Antibody Fv variants against a plasmid maintenance system killer protein

The target was the plasmid maintenance system killer from Hyphomicrobiales: MIKTFKHQGLYELFYEGATAKIDKKMHARIIVRLDRLEQVASISELNLPGYDFHSLKGFKPTRYTIHVNGPWCITFEIEDGDVYNVDFEQYH

The starting Fv, numbered sequentially along each chain, was: VH: EVQLVESGGGLVQPGGSLRLSCAASGFDSDGSYFSWVRQAPGKGLEWVASINRLGLKTDYADSVKGRFTISADTSKNTAYLQMNSLRAEDTAVYYCARSYVSSGLLVLWGQGTLVTVSS VL: DIQMTQSPSSLSASVGDRVTITCRASQDIDNRLAWYQQKPGKAPKLLIYSASRLRSGVPSRFSGSGSGTDFTLTISSLQPEDFATYYCQQHYSRPQTFGQGTKVEIK

Structure prediction before any mutation:
Amino acid sequence: MIKTFKHQGLYELFYEGATAKIDKKMHARIIVRLDRLEQVASISELNLPGYDFHSLKGFKPTRYTIHVNGPWCITFEIEDGDVYNVDFEQYH
Amino acid sequence: EVQLVESGGGLVQPGGSLRLSCAASGFDSDGSYFSWVRQAPGKGLEWVASINRLGLKTDYADSVKGRFTISADTSKNTAYLQMNSLRAEDTAVYYCARSYVSSGLLVLWGQGTLVTVSS
Amino acid sequence: DIQMTQSPSSLSASVGDRVTITCRASQDIDNRLAWYQQKPGKAPKLLIYSASRLRSGVPSRFSGSGSGTDFTLTISSLQPEDFATYYCQQHYSRPQTFGQGTKVEIK
């Protein structure tokens, strides 16, 4: 279950299905990925084609990333199936 | 922008069947749920069933489990509720509703279709 | 199942009044609570989600508060178009459940 967001545009997509804070052409891919995060029971479920799921170095608690489009990724922390501090970041 | 239109309601005898349809227009998201919520005359709201269009994952209220089947046709952007073995207590206005990622949050609602189960 | 209990079942109020409706969950639902407005012969309309987040386009006189088990919907200055039935709903776990409704009537 997603408990908290850092990014307001992701928050609006998660609940309202639309936001002015993120390019509309990415909305569908973000919604699918947020739906996956909401239902996740273990991090191994995120090893999906096109997600490029991995951990980010230097974070405590561990932060993870999944790819959306181009340089854009969704980043988050996970504890006992709950997802925290969901953010939308550029990353190379 | 996005509109939901229910159809298929009507009068049916106990033990009968009906199929409800919910057509969505203007909707372009793959991560959405269709839900059916009913309201008996003069009563409150009761969730009935949901389907995740992407994974075709279904869920049912205990009061309808085994009698009702929810399905979706993604090519037509339409959800269906097949109602079998209907009982008088199934008499209600049936609303179709949409949620995005939070599957329990009902963001968009249709106008409702009346189902009357009576001899 | 998570039971949702609304109070009061009905109330009478005048235009301009401050209206408060409460909702209690039978267990902790974090902030996963929504408020819907339903006018006679119409479908419900989402007003508030996540206990306190106003849906886009909802007038600012509506507000929500609470977390855990106790939640409140407030209308700061009642308008003629606000006479309706209001439902709370938990969106925490399945089955999703609603309060029994609160009818707000003209005094």
């Amino acid at each position: 279950m997603i408990k908290t967001f850092k990014h307001q545009g992701l928050y609006e997509l998660f609940y309202e299905g639309a936001t002015a804070k993120i390019d509309k052409k990415m909305h569908a891919r973000i919604i699918v990925r947020l739906d996956r995060l909401e239902q996740v029971a273990s991090i191994s479920e995120l090893n999906l084609p096109g997600y490029d799921f991995h951990s980010l170095k230097g974070f405590k608690p561990t932060r993870y990333t999944i790819h959306v489009n181009g340089p854009w990724c969704i980043t988050f922390e996970i504890e006992d199936g709950d997802v925290y501090n969901v953010d939308f970041e550029q990353y190379h | 922008e996005v509109q939901l239109v229910e159809s298929g309601g009507g009068l049916v005898q106990p033990g009968g069947s009906l199929r409800l349809s919910c057509a969505a227009s203007g909707f372009d998201s793959d991560g959405s749920y269709f839900s059916w919520v009913r309201q008996a005359p003069g009563k409150g709201l009761e969730w009935v069933a949901s389907i995740n269009r992407l994974g075709l994952k279904t869920d049912y209220a205990d009061s309808v489990k085994g009698r009702f089947t929810i399905s979706a046709d993604t090519s037509k952007n339409t959800a269906y509720l097949q109602m079998n073995s209907l009982r008088a207590e199934d008499t209600a206005v049936y609303y179709c509703a949409r949620s995005y990622v939070s599957s329990g949050l009902l963001v968009l609602w249709g106008q409702g279709t009346l189902v009357t189960v009576s001899s | 199942d998570i039971q949702m209990t609304q109070s009061p079942s009905s109330l009478s109020a005048s235009v301009g009044d401050r209206v408060t409706i409460t909702c209690r969950a039978s267990q902790d639902i974090d902030n996963r609570l929504a408020w819907y407005q339903q006018k006679p012969g119409k479908a419900p309309k989402l007003l508030i989600y996540s206990a306190s987040r106003l849906r886009s386009g909802v007038p600012s006189r509506f507000s929500g508060s609470g977390s855990g088990t106790d939640f409140t919907l407030t209308i700061s200055s009642l308008q003629p178009e606000d006479f309706a039935t209001y439902y709370c709903q938990q969106h925490y776990s399945r089955p999703q459940t609603f309060g029994q409704g609160t009818k707000v009537e003209i005094k």

All structures and binding outcomes here were predicted computationally, and none was measured in an experiment.

1. VH Leu54Asn, in CDR-H2, was level with the starting design by the score. Neither leucine nor the more polar asparagine kept a steady contact with the target, which probably explains the indifference. The starting design remained the running best.

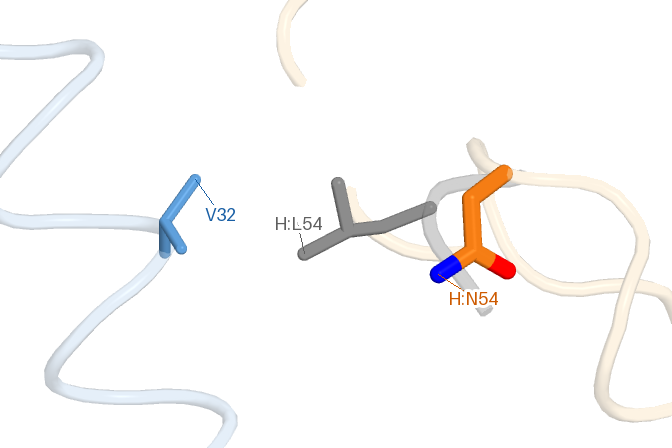
VH Leu54Asn is shown near target Val32, with the old side chain gray, the new one orange and the target blue. Dashes in these pictures mark polar contacts in a single prediction; the discussion ignores those that don't recur across predictions.

2. VH Val101Thr, in CDR-H3, was far superior by the score and became the running best. Valine had only packed on target Phe14. Threonine kept that contact, hydrogen-bonded to the Phe14 backbone and also packed against target Asp35. Nearby, VH Ser103 came to rest on target Phe14 and Tyr15, and VL Arg32 gained a hydrogen bond to Tyr15. Threonine is close to valine in shape but carries a hydroxyl, so it plausibly anchored the loop without demanding more room.

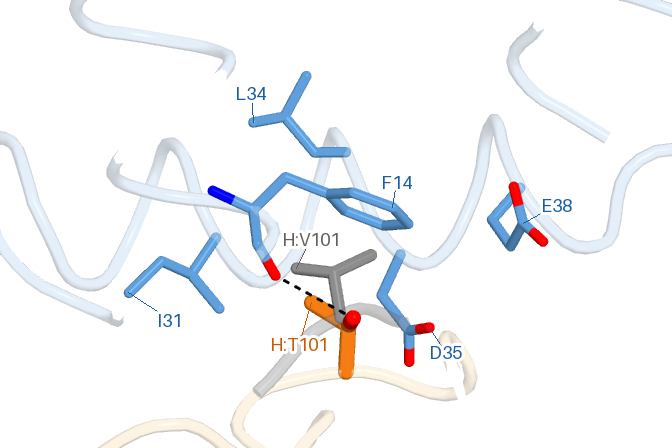
VH Val101Thr is shown with target Phe14, Ile31, Leu34, Asp35 and Glu38.

3. The mutant combining VH Tyr33Arg, VH Leu105Glu, VL Ser50Met and VL Arg53Tyr was far inferior by the score and was dropped. No reliable pose was predicted, so its contacts could not be read. Beforehand, VH Tyr33 had grazed target Asp35 and Gln39, and VH Leu105 had packed on target Tyr15. VL Ser50 had hydrogen-bonded to target Tyr11, while VL Arg53 had packed on Tyr11 and bonded to target Gln8. Placing a charge against Tyr15 or crowding Tyr11 may have hurt, but no single swap could be blamed.

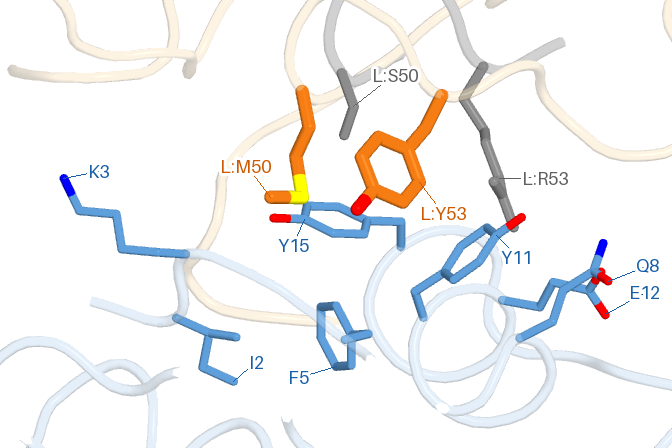
VL Ser50Met and Arg53Tyr are shown with target residues including Gln8, Tyr11, Glu12 and Tyr15.

4. VL Tyr49Arg, a framework swap, proved far inferior to the running best by the score and was not kept. Tyrosine had packed on target Tyr11, Tyr15 and Glu16, with a hydrogen bond to Glu16. Arginine touched the same residues, formed a salt bridge with Glu16 and hydrogen-bonded to Tyr11. However, the hydrogen bonds from VL Arg53 to target Gln8 and from VL Ser56 to Glu16 disappeared. The guanidinium group may have unsettled neighboring CDR-L2, although the contacts did not fully explain so large a decline.

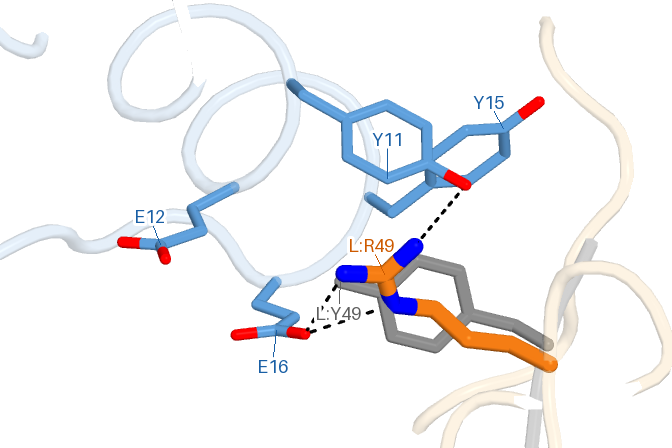
VL Tyr49Arg is shown with target Tyr11, Glu12, Tyr15 and Glu16.

5. With VH Ser32Leu, in CDR-H1, the mutant was superior by the score and took over as the running best. Serine had made no lasting target contact, whereas leucine packed on Ile31, Val32 and Asp35 along a target helix. Covering this largely hydrophobic patch apparently outweighed the loss of a hydrogen bond between VH Lys57 and target Gln39.

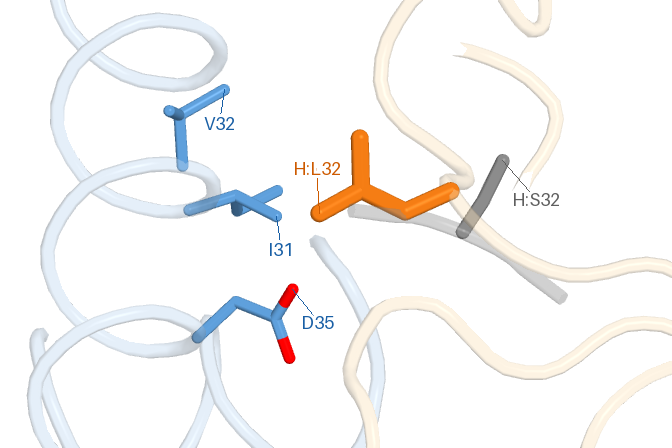
VH Ser32Leu is shown with target Ile31, Val32 and Asp35.

6. VH Asp30Leu, also in CDR-H1, made no appreciable difference by the score and was not retained. Aspartate had already lain against target Ala28 and Ile31, and leucine extended the contact to target His27. A nonpolar side chain seemed a natural match for this surface, but the wider contact brought no clear gain by itself.

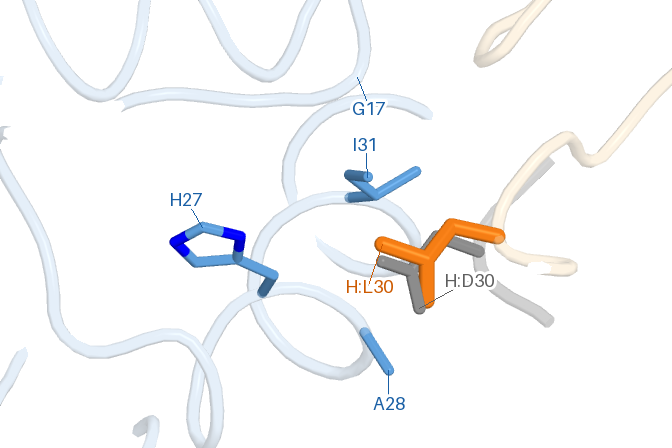
VH Asp30Leu is shown with target Gly17, His27, Ala28 and Ile31.

7. VH Leu105Ile, in CDR-H3, tied with the running best by the score, so leucine stayed. Both isomers packed on target Tyr15, although VL His91 lost its own contact with that ring. The position appeared to accept either shape of aliphatic side chain.

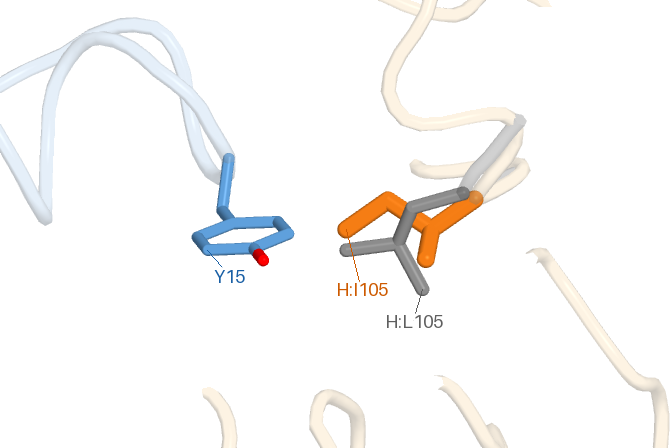
VH Leu105Ile is shown with target Tyr15.

8. The CDR-H3 mutant VH Ser103Asn was comparable by the score and was set aside. Asparagine preserved serine's packing on target Phe14 and Tyr15 and added a hydrogen bond to the Phe14 backbone, while VL His91 again left Tyr15. VH Thr101 already bonded to the Phe14 backbone, so a second partner may have had little to add.

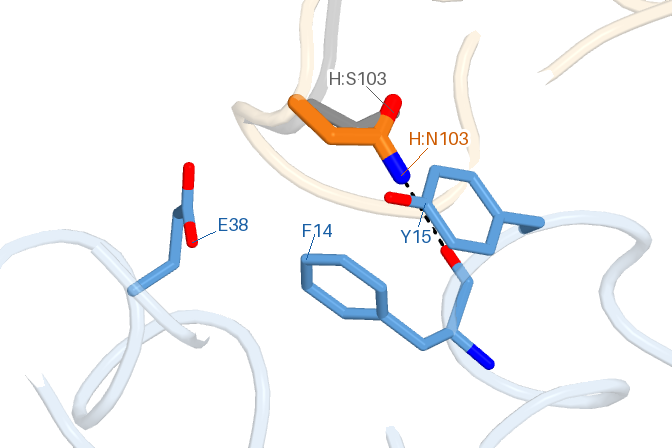
VH Ser103Asn is shown with target Phe14, Tyr15 and Glu38.

9. VL Arg55Lys, in CDR-L2, was neither superior nor inferior by the score, and the running best stood. Arginine had only brushed target Glu16, whereas lysine formed a salt bridge with it. Such pairs often contribute little when water competes for both charges, which may have been the case here.

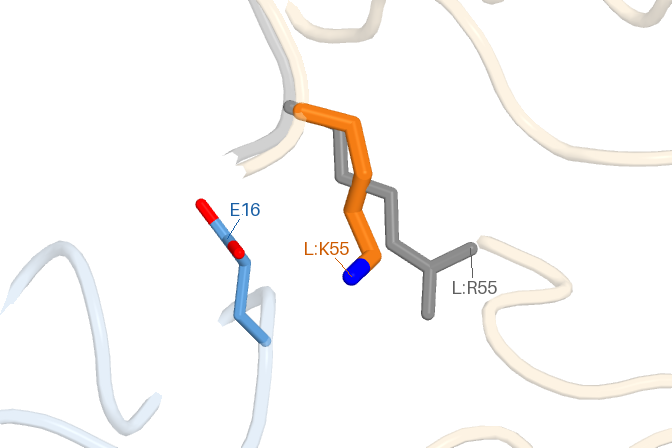
VL Arg55Lys is shown with target Glu16.

10. Together, VH Tyr100Trp, VH Ser102Lys, VH Ser103Asn and VL Arg53Leu gave a mutant that was far inferior by the score and was discarded. Tryptophan kept tyrosine's packing on target Glu16 and Gly17 and also reached target Ile31. VH Lys102 retained the backbone hydrogen bond to target Asp35 and the contact with target Gln39, but lost serine's side-chain bond to Asp35. VH Asn103 bonded to the target Phe14 backbone as before. VL Leu53 still packed on target Tyr11 but gave up arginine's hydrogen bond to target Gln8 and salt bridge with target Glu12. The asparagine had been neutral alone, so extra bulk at VH 100 and 102 or the lost polar contacts were likelier causes, though they could not be separated.

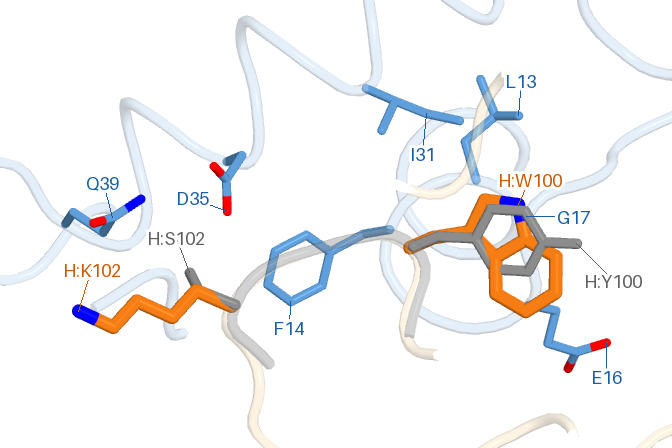
VH Tyr100Trp and Ser102Lys are shown with target residues including Glu16, Gly17, Ile31, Asp35 and Gln39.

11. By the score, VL Tyr49Lys roughly matched the running best, which was left unchanged. Lysine packed on target Tyr11 and Glu16 and replaced tyrosine's hydrogen bond to Glu16 with a salt bridge, but did not touch target Tyr15. VL Arg55 also paired with Glu16, while the VL Ser56 bond to Glu16 and the VL Arg53 bridge to target Glu12 were lost. These changes seemed to cancel. Positive charge was therefore tolerated here, and neither charge nor the lost Ser56 bond alone accounted for the earlier result with arginine.

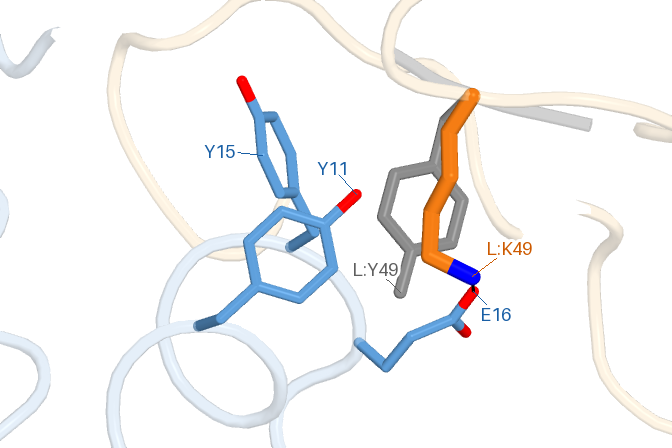
VL Tyr49Lys is shown with target Tyr11, Tyr15 and Glu16.

12. VH Thr101Tyr came out far inferior by the score, and threonine was kept. Tyrosine packed on target Phe14, Tyr15 and Glu38 but lacked the hydrogen bond to the Phe14 backbone and the contact with target Asp35. VH Ser102 also lost a hydrogen bond to Asp35, VH Ser103 left Tyr15, and VL Arg53 lost its bond to target Gln8. The ring was probably too large for a site that suited a compact residue with its hydroxyl close to the main chain.

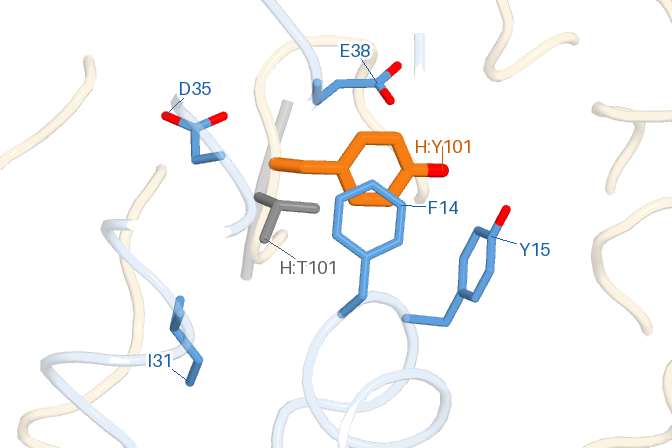
VH Thr101Tyr is shown with target Phe14, Tyr15, Ile31, Asp35 and Glu38.

13. The CDR-H1 swap VH Tyr33Leu was inferior by the score and went no further. In the running best, tyrosine packed on target Asp35 and hydrogen-bonded to both Asp35 and target Gln39. Leucine, shorter and without a hydroxyl, held no steady contact. A new bond from VH Asn52 to Asp35 and packing of VH Leu54 on target Val32 apparently did not compensate.

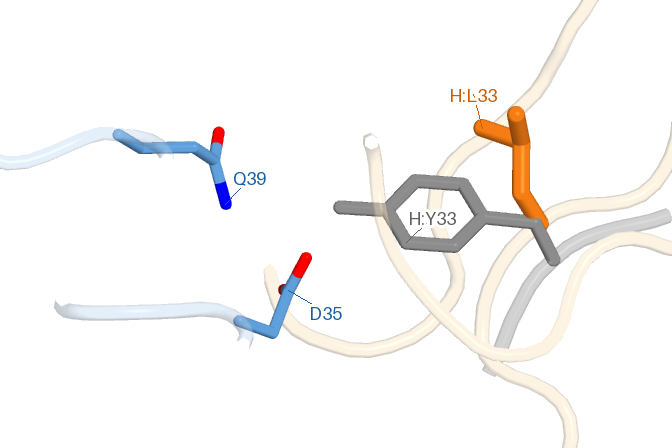
VH Tyr33Leu is shown with target Asp35 and Gln39.

14. A mutant carrying VH Asp30Leu, VH Ser102Ala, VL Arg53Thr and VL Arg55Lys was superior by the score, and all four swaps entered the running best. VH Leu30 again added target His27 to the contacts with Ala28 and Ile31. VH Ala102 lost serine's side-chain bond to target Asp35 but kept the backbone bond and the packing on target Gln39. VL Thr53 stayed against target Tyr11 and hydrogen-bonded to it, giving up arginine's links to target Gln8 and Glu12. VL Lys55, like arginine, only skimmed target Glu16.

The swaps at VH 30 and VL 55 had each been neutral alone, so the gain may have come from the other two or from the combination. The polar contacts surrendered here had also been lost in mutant 10, which made bulk a more plausible explanation for that decline.

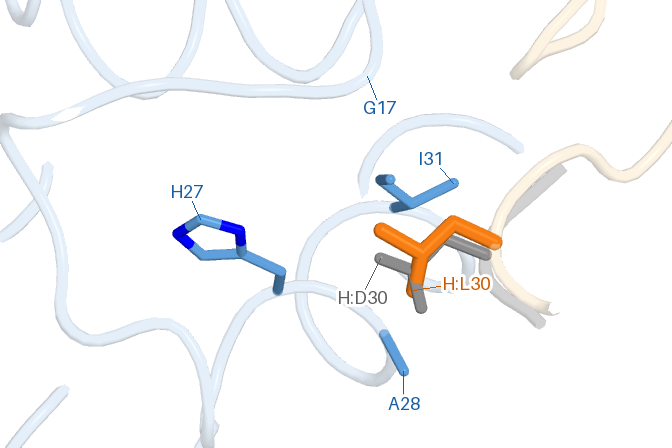
VH Asp30Leu is shown with target Gly17, His27, Ala28 and Ile31.

15. Combining VH Leu30Phe, VH Leu54Tyr, VL Tyr49Phe and VL Tyr92Arg yielded a mutant inferior by the score, and none was adopted. VH Phe30 kept target Ala28 and Ile31 but lost His27, and VH 54 traded a glancing contact with target Val32 for one with Arg36. VL Phe49 preserved the ring's packing but could not hydrogen-bond to target Glu16. In CDR-L3, VL Arg92 still packed on target Met1 but brought a positive charge close to target Lys3. Although VL Lys55 gained a salt bridge with Glu16, target Tyr15 lost its contacts with VH Ser103, VL Ser50 and VL His91. Repulsion and the looser hold on Tyr15 may both have contributed, but no swap was isolated.

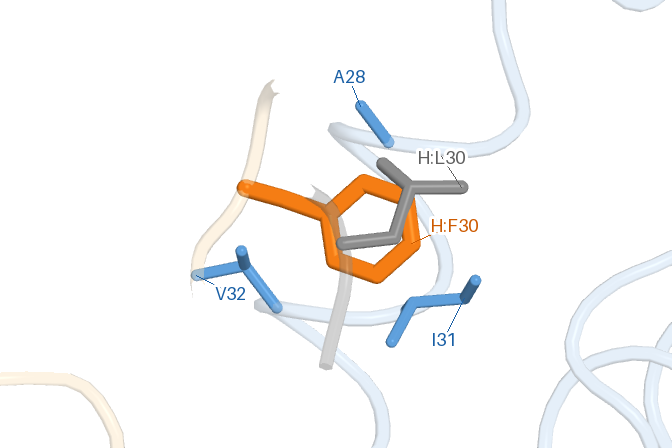
VH Leu30Phe is shown with target Ala28, Ile31 and Val32, with the old binder laid onto the new pose.

16. The mutant with VH Tyr100Leu, VL Lys55Arg, VL His91Tyr and VL Tyr92Phe was far inferior by the score, leaving the running best in place. VH Leu100 added target Tyr15 to the existing contacts with Glu16 and Gly17. The three VL positions kept their partners, with Arg55 just touching target Glu16, Tyr91 on Tyr15 and Phe92 on target Met1. Elsewhere, VH Thr101 lost its bond to the target Phe14 backbone, VH Ser103 left Tyr15, and VL Arg32 lost its bond to Tyr15. These were contacts gained with mutant 2, which suggested that this network mattered, although the swap that disturbed it was not identified.

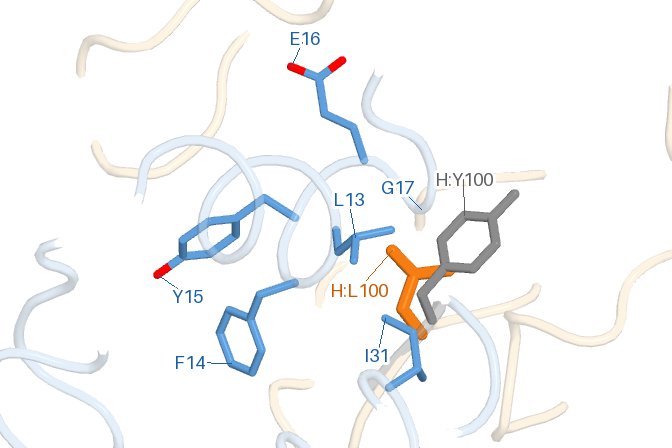
VH Tyr100Leu is shown with target residues including Phe14, Tyr15, Glu16, Gly17 and Ile31.

The overall best was mutant 14, which carried VH Asp30Leu, Ser32Leu, Val101Thr and Ser102Ala with VL Arg53Thr and Arg55Lys. It was far superior to the starting design by the score, and its interface was predicted with confidence.

Its sequence was: VH: EVQLVESGGGLVQPGGSLRLSCAASGFDSLGLYFSWVRQAPGKGLEWVASINRLGLKTDYADSVKGRFTISADTSKNTAYLQMNSLRAEDTAVYYCARSYTASGLLVLWGQGTLVTVSS VL: DIQMTQSPSSLSASVGDRVTITCRASQDIDNRLAWYQQKPGKAPKLLIYSASTLKSGVPSRFSGSGSGTDFTLTISSLQPEDFATYYCQQHYSRPQTFGQGTKVEIK

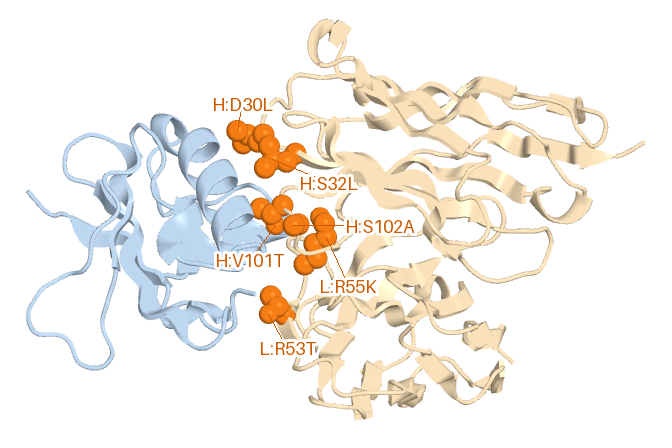
The final complex is shown with the target pale blue, the binder pale orange and the side chains that differ from the start as orange spheres.

The predictions favored a compact CDR-H3 against target Phe14, Tyr15 and Asp35. The clearest preference was for threonine at VH 101, bonded to the Phe14 backbone. The best design supported it with a small residue at VH 102, whose backbone bonded to Asp35, while serine or asparagine served at VH 103 and leucine or isoleucine at VH 105. In CDR-H1, the predictions favored leucine at VH 32 over target Ile31 and Val32, and tyrosine at VH 33 to reach Asp35 and Gln39. Leucine at VH 30 was compatible with the adjoining surface.

On the VL side, tyrosine or lysine at 49 suited target Tyr11 and Glu16, and the best design placed small hydroxyl residues at 50, 53 and 56 around the same patch. VL Asp30 paired with target Lys3, and VL Arg32 linked target Ile2, Tyr15 and Glu38, though neither was varied.

The predictions disfavored tyrosine at VH 101, leucine at VH 33 and arginine at VL 49. Less certainly, since these came in combinations, they argued against replacing VH Tyr100, enlarging VH 102 or putting positive charge near target Lys3. Extra salt bridges to target Glu16 brought no predicted gain, and designs that loosened the network around target Phe14 and Tyr15 tended to fare worse.